HypA is a hydrogenase maturation factor, a protein that helps deliver nickel to hydrogenases. The target here comes from the Terrabacteria group, and the binder is a 120-residue nanobody.

Target sequence: MHELAITEDILTAALDAARRAGARAIRRLHLMLSSASHIEPETVRLHFTLISRGTPAEGAELVFNTRAVEQVCRHCGRVFTATSDLTCPACGAPALPEPADHEMTLEDIDVDVPAERS

Starting nanobody: EVQLVESGGGLVQAGGSLRLSCAASGFTISNSNAYWYRQAPGKEREWVAAIFKSGSTEYADSVKGRFTISRDNSKNTVYLQMNSLKPEDTAVYYCNVLFEDEDGEWKLYWGQGTQVTVSS

Folding the sequences together gives this model.
Amino acid sequence: MHELAITEDILTAALDAARRAGARAIRRLHLMLSSASHIEPETVRLHFTLISRGTPAEGAELVFNTRAVEQVCRHCGRVFTATSDLTCPACGAPALPEPADHEMTLEDIDVDVPAERS
Amino acid sequence: EVQLVESGGGLVQAGGSLRLSCAASGFTISNSNAYWYRQAPGKEREWVAAIFKSGSTEYADSVKGRFTISRDNSKNTVYLQMNSLKPEDTAVYYCNVLFEDEDGEWKLYWGQGTQVTVSS
Repeated sequence: MHELAITEDILTAALDAARRAGARAIRRLHLMLSSASHIEPETVRLHFTLISRGTPAEGAELVFNTRAVEQVCRHCGRVFTATSDLTCPACGAPALPEPADHEMTLEDIDVDVPAERS
Repeated sequence: EVQLVESGGGLVQAGGSLRLSCAASGFTISNSNAYWYRQAPGKEREWVAAIFKSGSTEYADSVKGRFTISRDNSKNTVYLQMNSLKPEDTAVYYCNVLFEDEDGEWKLYWGQGTQVTVSS
């Protein structure tokens, strides 16, 4: 469900951006993925391939760039890079989950401009 | 304005059949890609079947040969014929559509879902 909803949001955002740019096709989506996210990139890829068929985004490459999320452990005070395990690596205490709207975002798209004949 | 209304769910014994309907209003279904998804209790929502604007269809491996997606443009409705039902097919089934409107904008809508329960 979560990857499904995020993939749909990404597709519609990409299609809207391409339309505003007058683009005929989308070649690539640049996606920022939080290090603390539970989102599986391969699940997003598979779903995107399915739902993008018949749209300008069909066949577009998804590029995932991971954003390192630092937290301070509320139990032991260690600074660490949060992962999907959501635990402090030093003491095992729970880490904070990433807010849903920060887990994965569309950063940019690469598009094909229409041929000289429209 | 745009609505998708699923119907046809219910209780059925294993080996039985059901036909789900997804009636669209506010847009023309023939211009859309349409999908069925399902969500079993305690599980993630999963894709089941797709029918594209072209008329091409695709199915999840778990339902191939048992389920058939179709579209009746005269009734503005997408169907899911479910045969040889198994207890593991028990879920809420959701209709989903993606279409390009008259202004060239892509729209994505979900129905509210219909419950299918397959007893053993």

The site spans the target's N-terminal helix, a second helix carrying L50 and I51, and the loop from R53 to P56. Residues are numbered sequentially along each chain, not by an antibody scheme. All structures and outcomes here are computed, and none is measured in an experiment. Each variant is compared with the reference, the best design so far, which is initially the starting nanobody.

## Variant 1

Q: Do F52L, L98G and G104S make the nanobody bind better?

A: No, predicted binding is far worse. In the reference, binder F52 in CDR2 rests against target R53. In CDR3, L98 grazes target L11, I51 and T55, and G104 grazes R19. The variant has no reliable pose, so its contacts cannot be read. Shrinking two hydrophobic side chains may remove support, but the mutations cannot be separated.

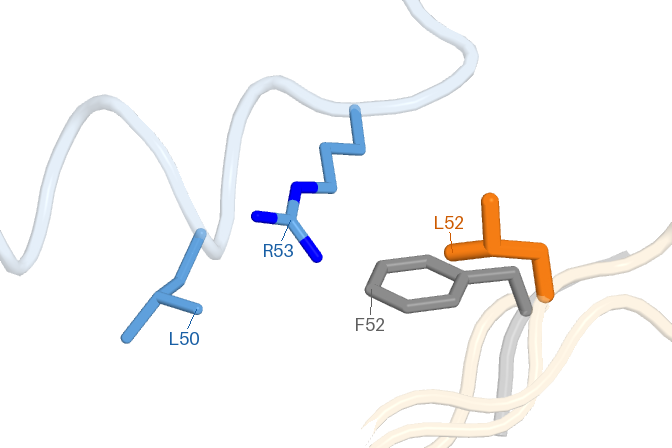
F52L near target L50 and R53, with the old side chain gray, the new one orange and target residues blue. These views use one predicted model apiece and draw its polar contacts as dashes; the text counts only contacts that most of the models share.

## Variant 2

Q: How do Y35Q, E58D and D103E rate as a change to binding?

A: Very harmful, by prediction. Binder Y35 in CDR1 lies against target L50 and I51 and hydrogen-bonds to the I51 backbone, whereas glutamine only brushes them. Binder D58 keeps the salt bridge to target R53, but E103 loses the backbone hydrogen bond to target R19. Losing the tyrosine ring from a hydrophobic patch is a plausible cause.

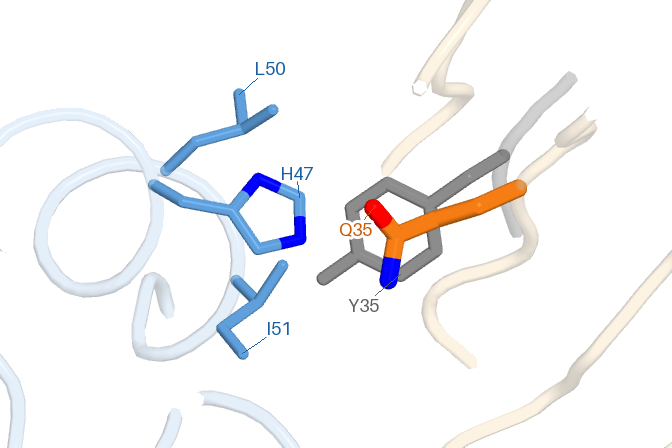
Y35Q beside target H47, L50 and I51.

## Variant 3

Q: True or false: F52E with E105D costs some binding.

A: True, predicted binding falls. Glutamate at binder position 52 hardly reaches target R53, despite their opposite charges. In CDR3, the shorter D105 keeps the salt bridge to target R19 but no longer packs against it, and remains near the like-charged D16. Both mutations give up packing, which may explain the loss.

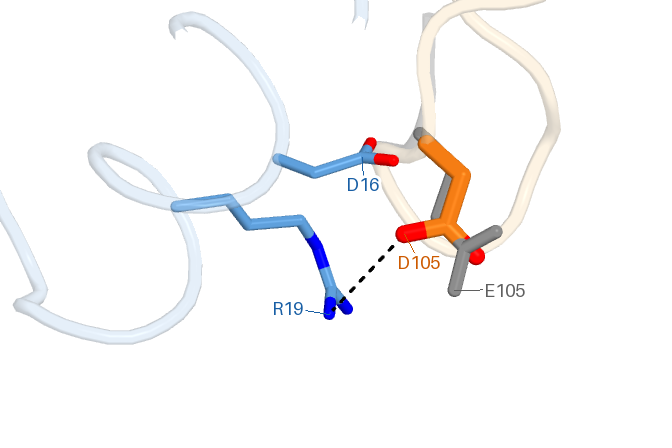
E105D with target D16 and R19.

## Variant 4

Q: Is binding any stronger with A34T, F52W and E58G?

A: Yes, it is predicted to rise, and this variant becomes the reference. Binder W52 covers target L50 as well as R53, and Y35 gains a hydrogen bond to the L50 backbone. Position 34 makes no lasting contact before or after. G58 gives up the salt bridge to R53, and some contacts with target L4, T12 and R19 also go. The broader tryptophan ring is the likeliest benefit, though it is not tested alone.

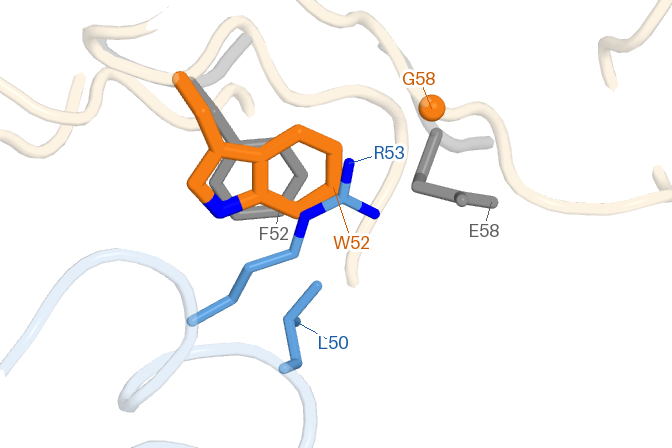
F52W and E58G near target L50 and R53.

## Variant 5

Q: What is the verdict on N33D, G104Y and W106F?

A: They are predicted to do great harm. In the reference, binder N33 hydrogen-bonds to the target R53 backbone, and W106 sits against target L15, T55 and P56. The variant adopts a different pose, with F106 on target V72, D33 just reaching R74, and Y104 without a stable partner. The old contacts may have helped fix the nanobody's position.

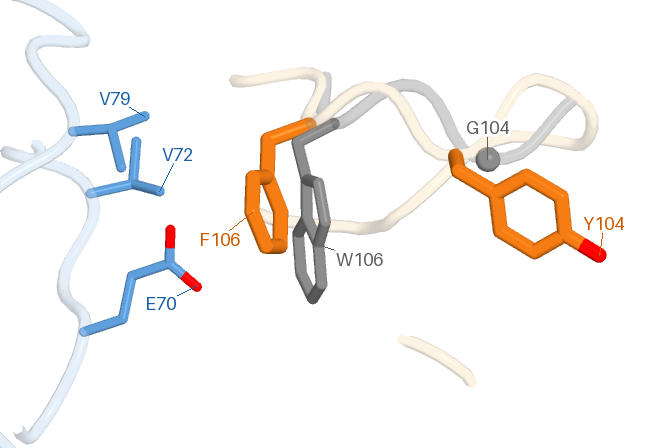
W106F and G104Y with target E70, V72 and V79, the old binder overlaid on the new pose.

## Variant 6

Q: True or false: Y35S with W52M weakens binding.

A: True, and the predicted loss is large. Binder Y35 and W52 both cover target L50, extending to I51 and R53 respectively. With serine and methionine, no dependable pose emerges. A tiny polar group and a flexible chain probably cannot replace two broad rings.

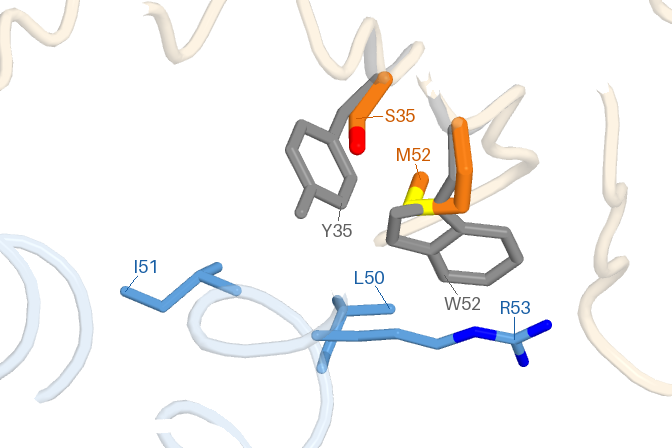
W52M and Y35S with target L50, I51 and R53, the variant overlaid on the earlier design's pose.

## Variant 7

Q: Do Y35A and L98V improve binding?

A: No, the prediction is much worse, and the pose is uncertain. Alanine lacks both the ring that binder Y35 lays on target L50 and I51 and the hydroxyl that can bond to their backbone. Binder L98 has only light contacts to lose, so suspicion falls mainly on Y35A.

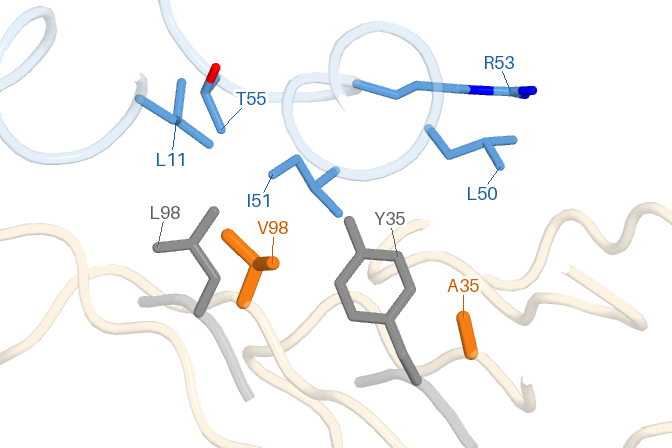
Y35A and L98V among target L11, L50, I51, R53 and T55.

## Variant 8

Q: How should W106Y with L108R be rated?

A: Harmful to predicted binding. Binder Y106 keeps tryptophan's partners, target L15, T55 and P56. Nearby in CDR3, R108 still rests on target E8 and adds a salt bridge to it. These contacts do not explain the decline, but they show that an extra charge pair guarantees nothing.

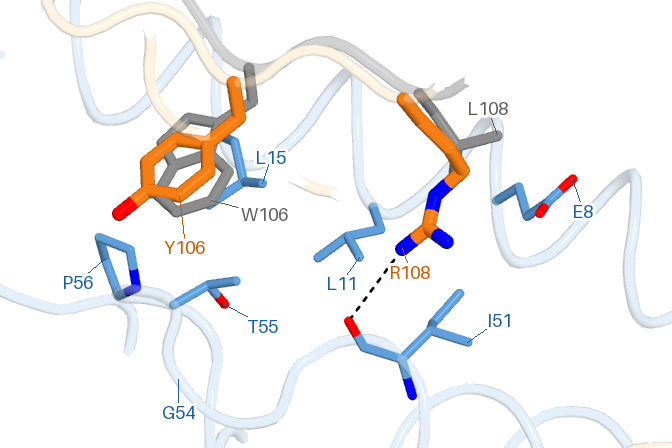
W106Y and L108R with target E8, L11, L15, I51, G54, T55 and P56.

## Variant 9

Q: True or false: N33I with L108Y sacrifices some binding.

A: True, binding is expected to drop. Binder Y108 reaches beyond target E8 to L11 and T12. Binder I33 touches target G54 but loses asparagine's hydrogen bond to the R53 backbone. Binder W52 picks up a bond to that backbone, while Y35 loses its bond to L50. The loss at position 33 may outweigh the wider packing, or the new tyrosine's hydroxyl may fit poorly.

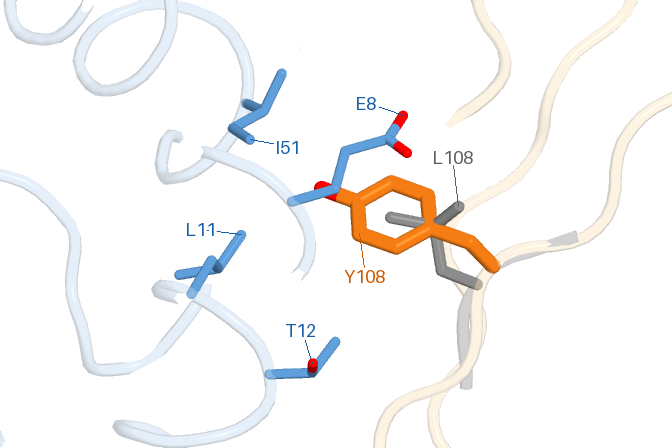
L108Y beside target E8, L11, T12 and I51.

## Variant 10

Q: Does the nanobody bind better with W52H, E105D and L108R?

A: No, computed binding is far poorer, and no trustworthy pose is found. Histidine offers a smaller, more polar ring where binder W52 covers target L50 and R53. The other mutations shorten the partner of target R19 and put a charge where leucine meets target E8. Both appear in earlier losing variants, so the blame may be shared.

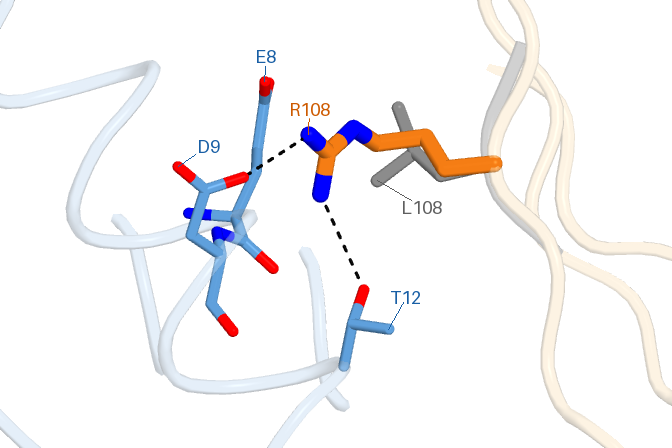
L108R near target E8, D9 and T12.

## Variant 11

Q: How do S56D and L108F rate?

A: Beneficial, by prediction, and this variant is the new reference. In CDR2, binder S56 only skims target R53, whereas aspartate forms a salt bridge with it. Binder F108 extends from target E8 to L11, T12 and I51, so its nonpolar ring spans both helices. Framework R45 also gains contact with target M1. Either mutation, or both, could account for the gain.

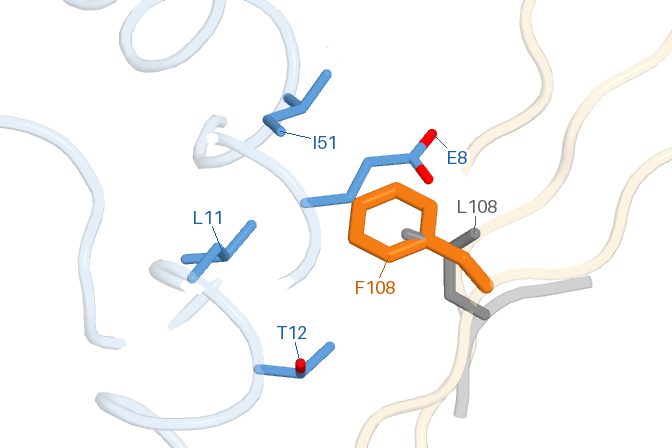
L108F with target E8, L11, T12 and I51.

## Variant 12

Q: True or false: N33S, L98V and D103S reduce binding.

A: True, sharply so in the prediction. Binder S33 loses the hydrogen bond to the target R53 backbone, V98 withdraws from target L11, and position 103 stays marginal near R19. Binder W52 trades packing on target L50 for a backbone hydrogen bond, and F108 loses I51. The shorter side chains seem to loosen the neighboring aromatic contacts.

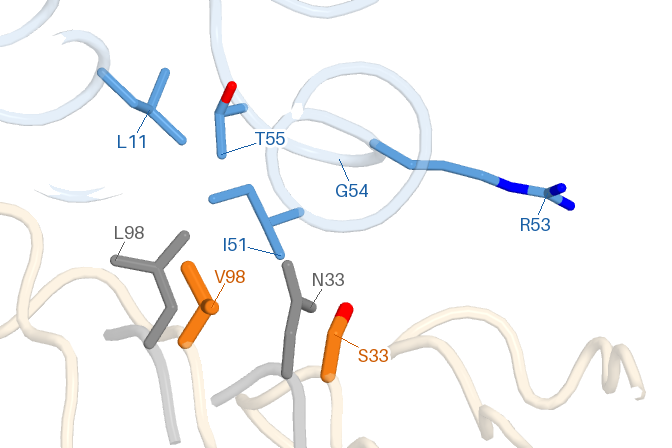
N33S and L98V near target L11, I51, R53, G54 and T55.

## Variant 13

Q: Do N33Y, Y35I and W52S strengthen binding?

A: No, predicted binding is much weaker, with no credible pose. These mutations replace the binder residues that hold target L50, I51 and R53 through packing and backbone hydrogen bonds. A new ring at position 33 apparently cannot make up for those removed from 35 and 52.

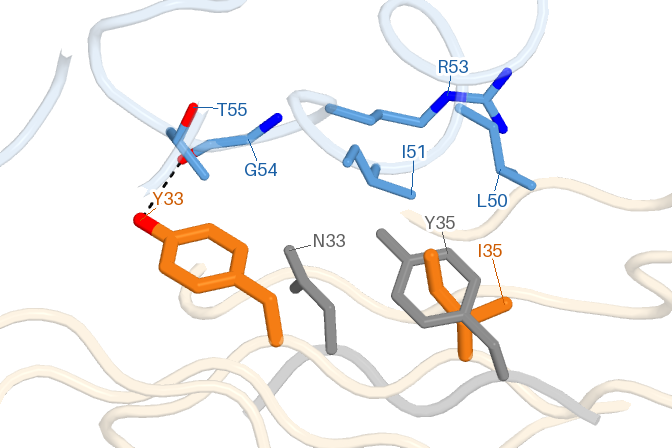
N33Y and Y35I with target L50, I51, R53, G54 and T55.

## Variant 14

Q: What rating do W52F and F108L earn?

A: Strongly harmful, as modelled. Both restore starting residues: binder F52 keeps target R53 but loses L50, and L108 keeps target E8 but loses L11, T12 and I51. Regained contacts with target R19 and the I51 backbone do not compensate. Since binder T34, D56 and G58 remain, the larger side chains at 52 and 108 matter as a pair, though their separate shares are unknown.

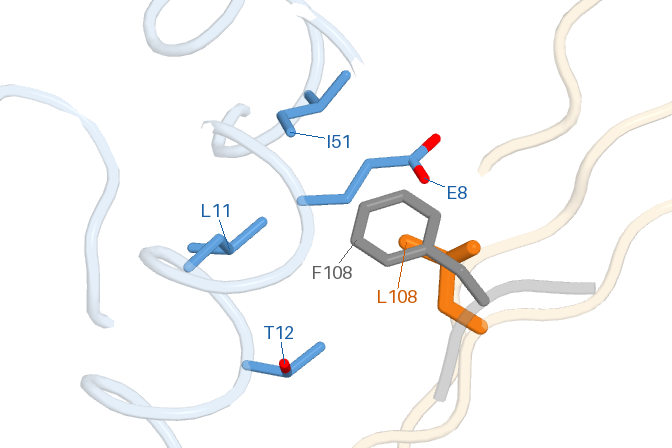
F108L beside target E8, L11, T12 and I51.

## Variant 15

Q: True or false: Y35D with G104S lowers binding.

A: True, the computed loss is large. Binder D35 makes no lasting target contact, giving up tyrosine's packing on L50 and I51 and its backbone hydrogen bond. S104 grazes target R19 much as glycine does. A short, charged side chain facing a hydrophobic patch is the more likely problem.

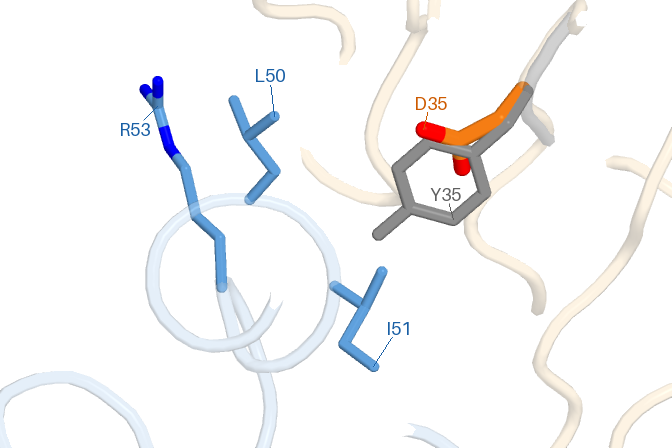
Y35D near target L50, I51 and R53.

## Variant 16

Q: Is binding improved by D56S, E105Y and F108R?

A: No, it is predicted to worsen. Binder S56 loses the salt bridge to target R53, and Y105 swaps the one to R19 for a hydrogen bond and packing. Binder R108 forms a salt bridge with target E8 and hydrogen-bonds to its backbone and to T12, but leaves L11 and I51. The new polar contacts seem not to repay the lost charge pairs and hydrophobic cover.

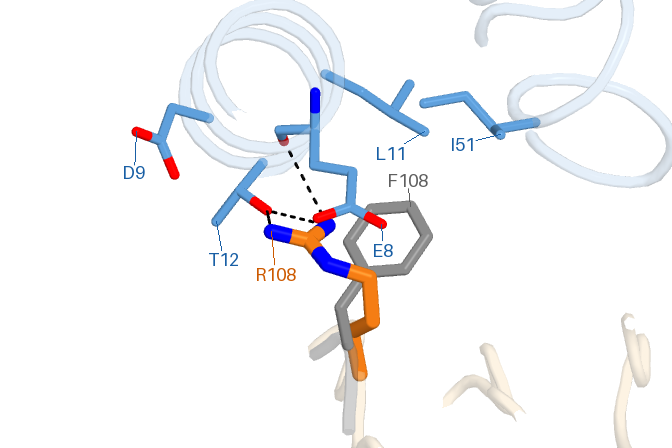
F108R with target E8, D9, L11, T12 and I51.

## What this target wants

The best design overall is variant 11, carrying A34T, F52W, S56D, E58G and L108F. Its predicted binding is far better than the starting nanobody's, and its interface is modelled with confidence.

Final sequence: EVQLVESGGGLVQAGGSLRLSCAASGFTISNSNTYWYRQAPGKEREWVAAIWKSGDTGYADSVKGRFTISRDNSKNTVYLQMNSLKPEDTAVYYCNVLFEDEDGEWKFYWGQGTQVTVSS

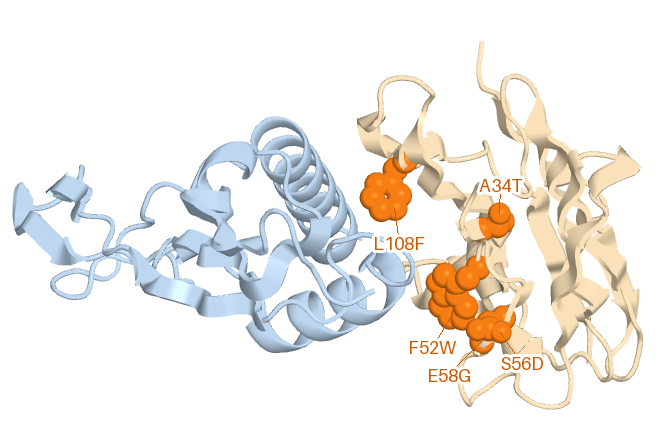
The final complex, with the target pale blue, the binder pale orange and side chains that differ from the start as orange spheres.

The predictions favor broad aromatic side chains over the target's hydrophobic surface. On the binder, that means Y35 on target L50 and I51, W52 across L50 and R53, F108 between the helices at L11 and I51, and W106 against L15, T55 and P56. Binder framework residues, never varied here, complete the patch: W47 meets target L50, Y37 and W110 meet L4, W110 bonds to E8, and E44 and R45 meet M1.

Around this patch, the favored design has well-placed polar partners. Binder N33 and Y35 hydrogen-bond to the target backbone, while acidic D56 and E105 pair with target R53 and R19.

The predictions argue against replacing binder N33 or Y35, shrinking the rings at 52 and 106, or putting leucine or arginine in place of F108. Every variant combines mutations, so these preferences are inferred from recurring patterns, and the firmest support is for keeping Y35 and the W52 and F108 pair.